# Shaping a minibinder against an Orrella ATPase

The starting design is a 93-residue minibinder that rests its first and third helices against a largely helical target. That target is an ATPase with chaperone activity from Orrella, possibly just one domain of it.

Target sequence: MSDERQILIPQAFLRLYQHPVSGKPIAPRAWLEERHELCEDFSQLLAQQVQAKVLDLGITRDDALERVARGLDADPAPLSLSAQEISWVKSRVAEILYHG

Starting design: MSLEEKLEEERKRARIKRFIIHKFQEMMRLLREGKILEEEELERIIEEVRKEIEKEAEKVGYSVEKALAFFDFLLELNKDHFEVYIRRLREAQ

Computed backbone of the complex, before any changes:
Amino acid sequence: MSDERQILIPQAFLRLYQHPVSGKPIAPRAWLEERHELCEDFSQLLAQQVQAKVLDLGITRDDALERVARGLDADPAPLSLSAQEISWVKSRVAEILYHG
Amino acid sequence: MSLEEKLEEERKRARIKRFIIHKFQEMMRLLREGKILEEEELERIIEEVRKEIEKEAEKVGYSVEKALAFFDFLLELNKDHFEVYIRRLREAQ
């Protein structure tokens, strides 16, 4: 089933999965949709954890965000995310915290 | 692996990760609300959650080892919270 009109993937995420020479997608759209959903869900969780650290520990939002980012970099294997997806997640977490 | 098999594996991963996230958030909520009164109670809840994760991963057909590694990652990411709460629990005893 494909309903491309109801599922939007940000261009920045799509670029993670484009062939460097041709610019064409290197994975099926449905798979990209699942990867994006996973990364977005995780980003939303992490944004919540950053805010919880601010409230529970009395540290700044920037300090809490840095702690979460360091945690992602320290042991990425359990995440089952590529390095490019982890970078996207970090950017998305910051976007959530400072734009919404 | 076929497209259908790749998609099914990703759906299993998403399902188990969402389950783990929900269990983790509930545990943190109990801790924040002061409903965990002893350090030993927190330890028991963590172990109960591990067992629930193991059962759910087996039901879904996803790796128990990978599921528990993700939960352990969440625990480590939030060890600063746990350190604060454990200190408070010890001081109340």

The binder's first helix runs from the target's Pro28 and Trp31, past the charged Glu34, Arg35, Glu37 and Asp41, to Leu45 and Gln48. Its third helix covers a greasy stretch around the target's Phe42, Val68 and Leu79, then reaches Lys53, Asp56 and Arg67.

Every structure and outcome here is a computational prediction, and none comes from an assay. Each variant makes one substitution in the binder and is compared with the parent sequence, the best design up to that point.

## 1. What does tryptophan do in place of Asp80?

Result: The substitution is predicted to be damaging. On the third helix, Asp80 forms salt bridges with the target's Lys53 and Arg67 and lies against Leu57. Tryptophan keeps the Leu57 contact but has no charge to offer the basic pair, which probably explains the decline. The binder's Tyr85 also loses its hydrogen bond to the target's Asp56.

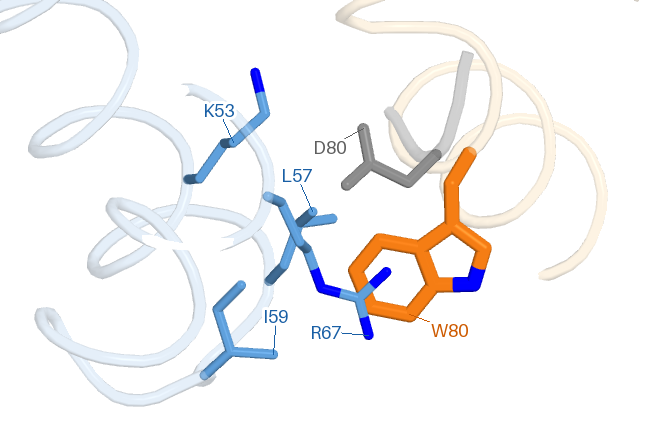
Tryptophan (orange) in place of Asp80 (gray), with the target's Lys53, Leu57, Ile59 and Arg67 in blue. The close-ups each come from a single predicted structure, whose polar contacts are dashed; the text follows the consensus of the predictions, so the two can differ.

## 2. How does glutamate fare in place of Phe70?

Result: The model tolerates it, with little overall change. Phe70, on the third helix, nestles against the target's Phe42 and Leu79, while glutamate touches only Leu79. A charge is usually costly among hydrophobic groups, so this position may be less demanding than it looks.

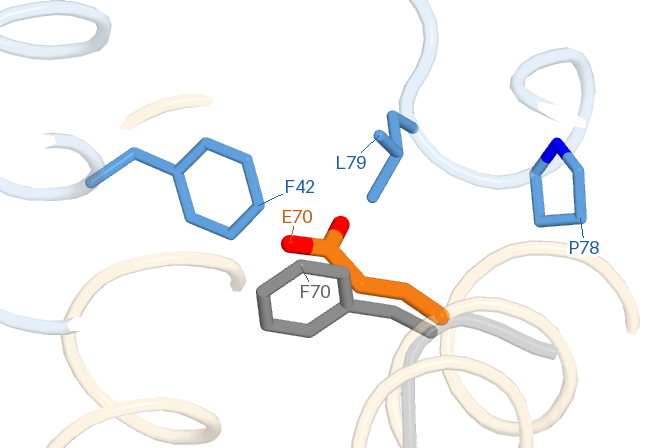
Glutamate in place of Phe70, near the target's Phe42, Pro78 and Leu79.

## 3. What happens with tyrosine in place of Asp80?

Result: The modelled interface deteriorates sharply. Tyrosine makes no lasting contact with the target, giving up the salt bridges to Lys53 and Arg67 along with the Leu57 packing. Contacts along the binder's first helix shift too. As with tryptophan, the missing negative charge is the likely problem.

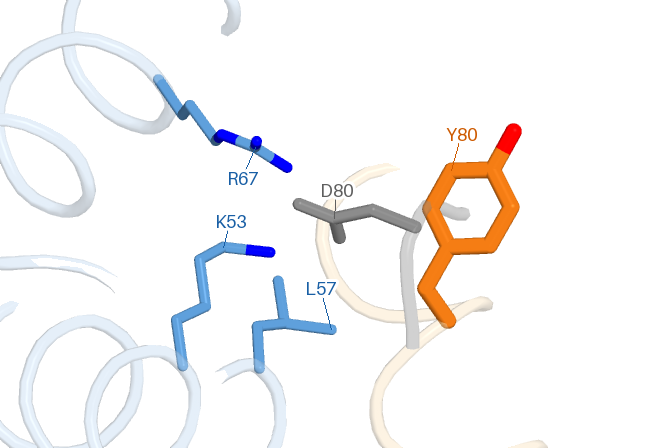
Tyrosine in place of Asp80, with the target's Lys53, Leu57 and Arg67.

## 4. Does lysine work in place of His81?

Result: This variant is a poorer predicted binder. His81, on the third helix, sits against the target's Ala52, Lys53, Asp56 and Leu57 and hydrogen-bonds to the Lys53 backbone. Lysine trades all this for a salt bridge with Asp56, and the binder's Asp80 loses its link to Arg67. A long, positive side chain may disturb the charge pairing next door.

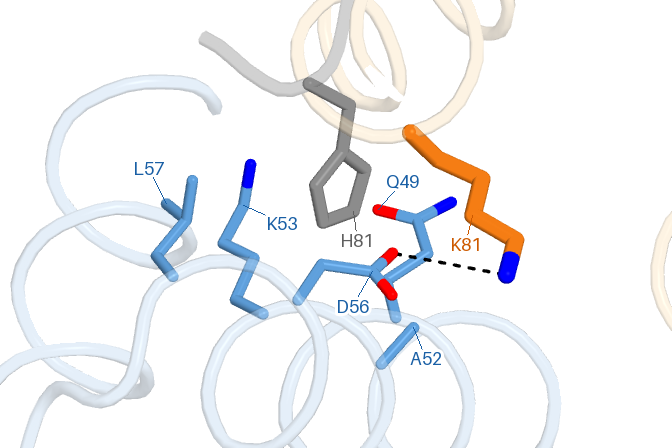
Lysine in place of His81, beside the target's Ala52, Lys53, Asp56 and Leu57.

## 5. What about serine in place of His81?

Result: Serine is predicted to be advantageous. It gives up histidine's broad contact to touch and hydrogen-bond with the target's Asp56, and Asp80 keeps its salt bridges. On the first helix, the binder's Ala14 and Arg18 now meet the target's Leu38. A small, neutral donor may satisfy Asp56 without crowding its neighbours. The Ser81 variant becomes the parent sequence.

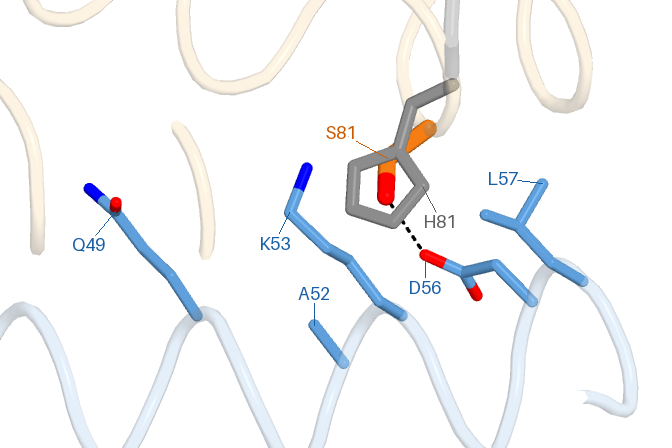
Serine in place of His81, beside the target's Ala52, Lys53, Asp56 and Leu57.

## 6. What follows from lysine in place of Leu74?

Result: The predicted damage is severe. Leu74, on the third helix, rests on the target's Leu45, but with lysine the binder has no reliably predicted placement, so its new contacts cannot be read. Pushing a charge into a hydrophobic contact is a plausible cause.

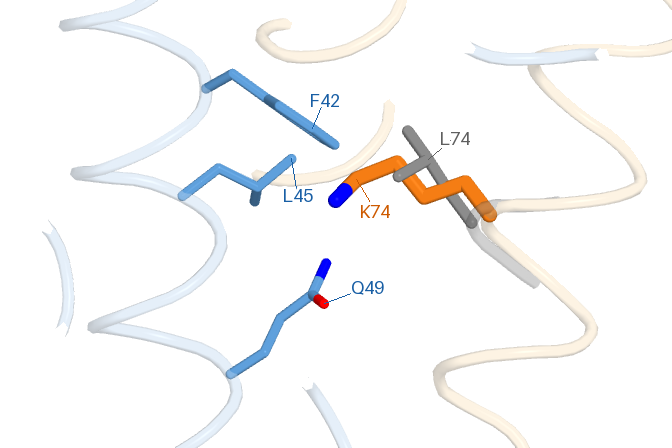
Lysine in place of Leu74, overlaid on the parent's pose, with the target's Phe42, Leu45 and Gln49.

## 7. Can histidine serve in place of Arg18?

Result: The modelled interface deteriorates. From the first helix, Arg18 forms salt bridges with the target's Glu37 and Asp41 and touches Leu38. Histidine still reaches these residues and hydrogen-bonds to Asp41, but the salt bridges go, as does the one between the binder's Arg11 and the target's Glu34. This acidic patch seems to prefer a full positive charge to a shorter, mostly neutral ring.

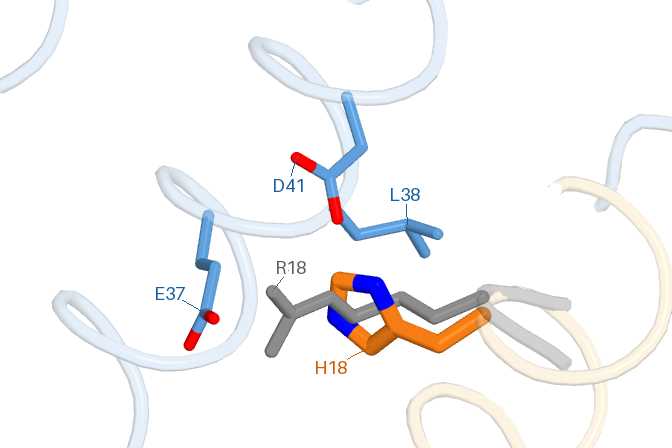
Histidine in place of Arg18, with the target's Glu37, Leu38 and Asp41.

## 8. How does valine do in place of Leu77?

Result: It makes a much poorer predicted binder. Leu77, on the third helix, fits against the target's Val68 and Gly71, with a backbone hydrogen bond to Lys53. Valine keeps that bond and the Gly71 contact but no longer reaches Val68. It probably underfills the site, and its branching close to the backbone is also less suited to a helix.

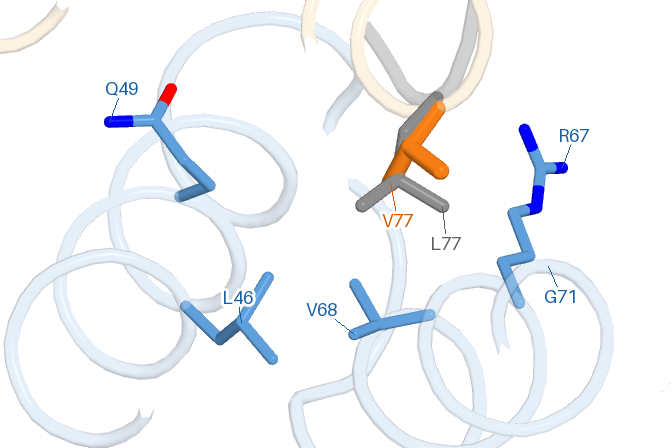
Valine in place of Leu77, near the target's Leu46, Val68 and Gly71.

## 9. What does tyrosine in place of Asp80 do alongside Ser81?

Result: Again the modelled interface deteriorates heavily. Tyrosine does lie against the target's Leu57 this time, but the salt bridges to Lys53 and Arg67 are still missing. Packing apparently cannot make up for them in either background.

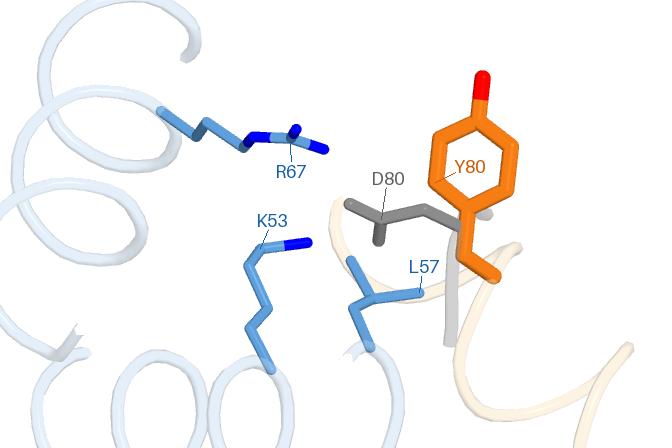
Tyrosine in place of Asp80 in the Ser81 design, with the target's Lys53, Leu57 and Arg67.

## 10. What is the effect of leucine in place of Ile21?

Result: The swap is predicted to be damaging. Ile21, on the first helix, touches the target's Asp41, Phe42 and Leu45. Leucine keeps Phe42 and Leu45 but drops Asp41, and the binder's Leu74 loses contact with Leu45. The two side chains are isomers, so shape is the likely issue: different branching may unsettle the packing that both helices share.

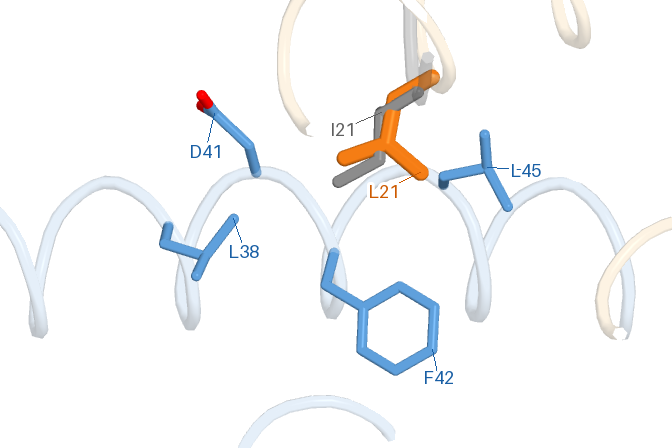
Leucine in place of Ile21, with the target's Leu38, Asp41, Phe42 and Leu45.

## 11. How does isoleucine perform in place of Phe73?

Result: Predicted binding is far poorer. The Phe73 ring, on the third helix, spans the target's Gly71, Leu72, Pro78 and Leu79. Isoleucine holds on to Pro78 and picks up Asp75 but loses the rest. Being hydrophobic seems insufficient here, where a broad ring can link a target helix to the adjoining stretch.

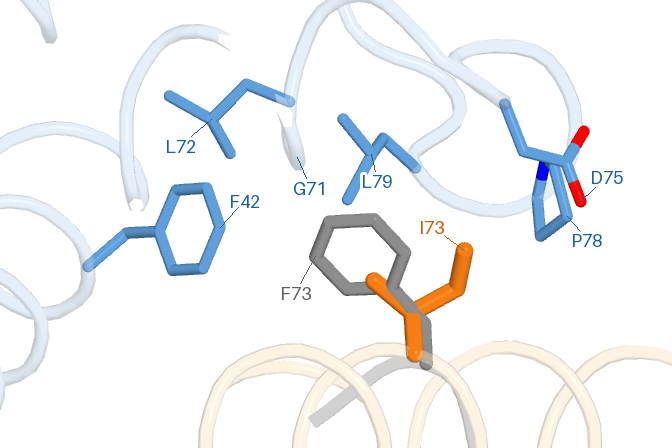
Isoleucine in place of Phe73, with the target's Gly71, Leu72, Asp75, Pro78 and Leu79.

## 12. What changes with tyrosine in place of Phe70?

Result: Tyrosine is predicted to be tolerated, with no clear gain or loss. It meets the target's Phe42 and Leu79 just as phenylalanine does, while some first-helix contacts reshuffle. Together with the glutamate variant, this suggests a permissive position. The parent sequence keeps Phe70.

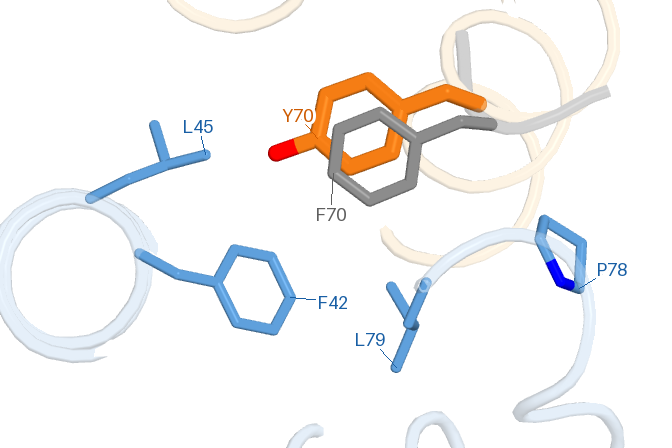
Tyrosine in place of Phe70, near the target's Phe42, Leu45 and Leu79.

## 13. What comes of arginine in place of Glu10?

Result: The modelled interface deteriorates dramatically. Glu10, on the first helix, leans on the target's Trp31 and forms a salt bridge with Arg35. Arginine loses both and only grazes Glu37 in an altered pose. Reversing the charge probably turns attraction into repulsion, especially as the binder's Arg13 already lies close to Arg35.

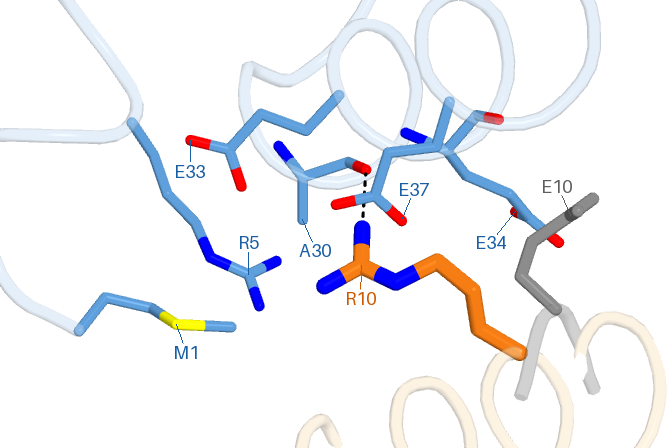
Arginine in place of Glu10, with the parent overlaid on the new pose and the target's Ala30, Glu33, Glu34 and Glu37 shown.

## 14. How does leucine behave in place of Arg11?

Result: The variant is about as good a predicted binder as the parent sequence, which stays. Arg11, on the first helix, touches the target's Trp31 and pairs with Glu34. Leucine packs against both, while the binder's Arg15 moves against Glu34 and Arg18 forms a salt bridge with it. These neighbours may compensate for the lost charge.

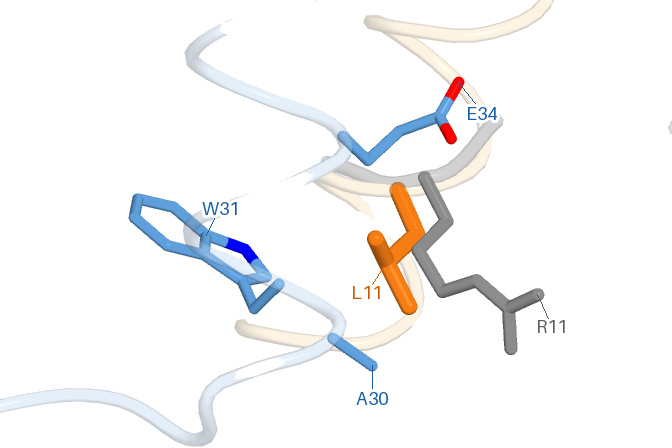
Leucine in place of Arg11, with the target's Ala30, Trp31 and Glu34.

## 15. What happens with tyrosine in place of Leu77?

Result: Tyrosine is predicted to be damaging. It retains leucine's contacts, adds the target's Leu46, Gln49 and Leu72, and hydrogen-bonds to the backbone of Val68, Gly71 and Leu72. But the binder's Phe73 loses Gly71 and Leu72, and Asp80 loses its salt bridge to Arg67. The larger ring seems to gain contacts at its neighbours' expense. With valine apparently too short, leucine looks the best fit of those tried.

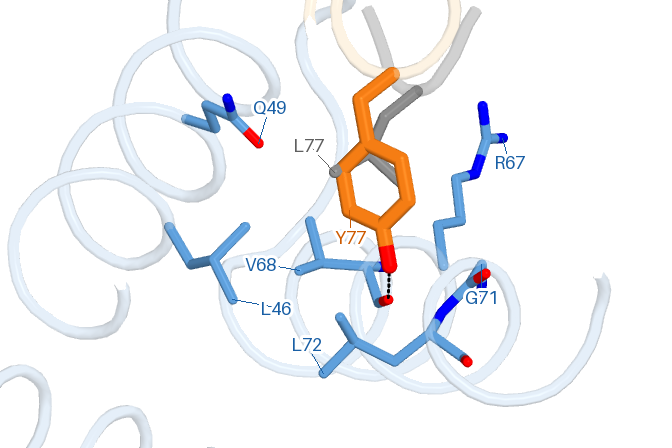
Tyrosine in place of Leu77, among the target's Leu46, Gln49, Val68, Gly71 and Leu72.

## 16. Does asparagine suit in place of Gln25?

Result: The modelled interface fares about the same, so Gln25 stays. On the first helix, Gln25 rests on the target's Leu45 and hydrogen-bonds to Gln48. The shorter asparagine only brushes Leu45, Gln48 and Gln49, which suggests that glutamine's contacts contribute little.

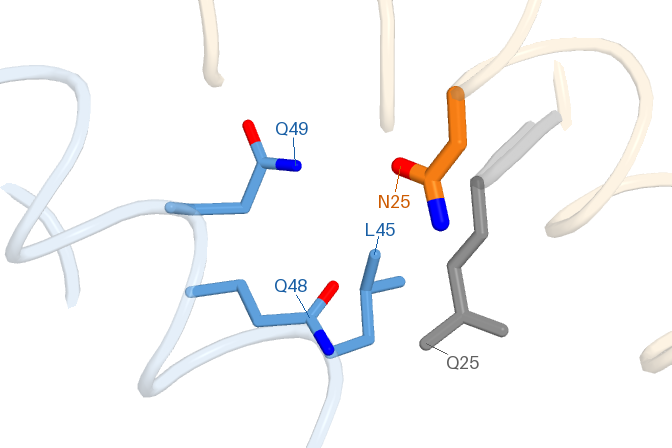
Asparagine in place of Gln25, with the target's Leu45, Gln48 and Gln49.

## 17. What does arginine do in place of Lys17?

Result: The modelled interface improves. From the first helix, Lys17 touches the target's Leu79 and hydrogen-bonds to its backbone. Arginine does the same and also bonds to the backbone of Pro78. Its broad guanidinium group can donate to neighbouring carbonyls at once, which may explain the gain, although other first-helix contacts shift as well. Arg17 is carried forward.

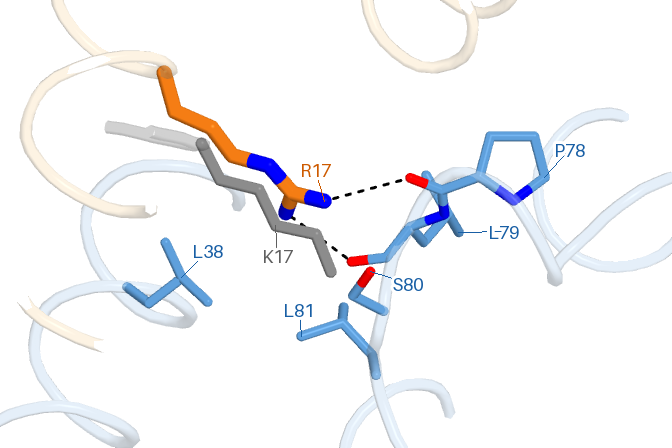
Arginine in place of Lys17, near the target's Leu38, Pro78, Leu79 and Ser80.

## The final design

The best design has serine in place of His81 and arginine in place of Lys17. It is a far better predicted binder than the starting design, and its interface is modelled with confidence.

Final design: MSLEEKLEEERKRARIRRFIIHKFQEMMRLLREGKILEEEELERIIEEVRKEIEKEAEKVGYSVEKALAFFDFLLELNKDSFEVYIRRLREAQ

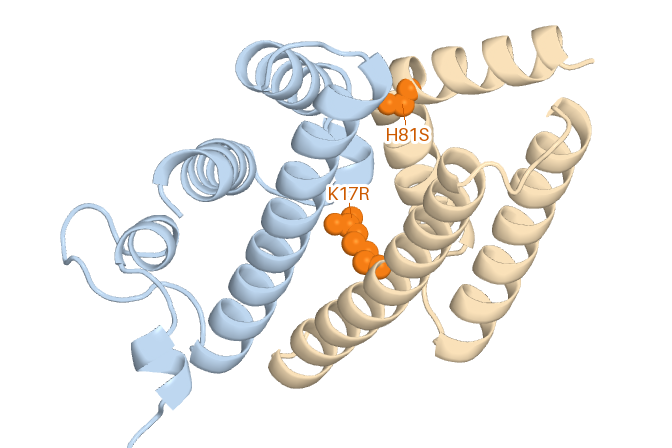
The final complex, with the target in pale blue, the binder in pale orange and the substituted Arg17 and Ser81 side chains as orange spheres.

## What this target wants from a binder

The predictions favor a closely fitted hydrophobic centre. The binder's Phe73 spreads a ring over the target's Gly71, Leu72, Pro78 and Leu79, Leu77 reaches Val68, and Ile21 suits the surface around Leu45. Position 74 is best kept hydrophobic, although its Leu45 contact does not appear in the final model.

Around that centre, they favor matched charges: the binder's Glu10 facing the target's Arg35, Arg18 facing Glu37, and Asp80 facing Lys53 and Arg67. They also favor a small hydrogen-bond donor at binder position 81 for the target's Asp56, and arginine at 17 for the backbone of Pro78 and Leu79. Binder positions 11, 25 and 70 accept the substitutions tried.

The models argue against aromatics at 80, positive charge at 10, 74 or 81, histidine at 18, and changes of size or shape at 21, 73 and 77. Extra contacts at one position may not help if they cost its neighbours theirs.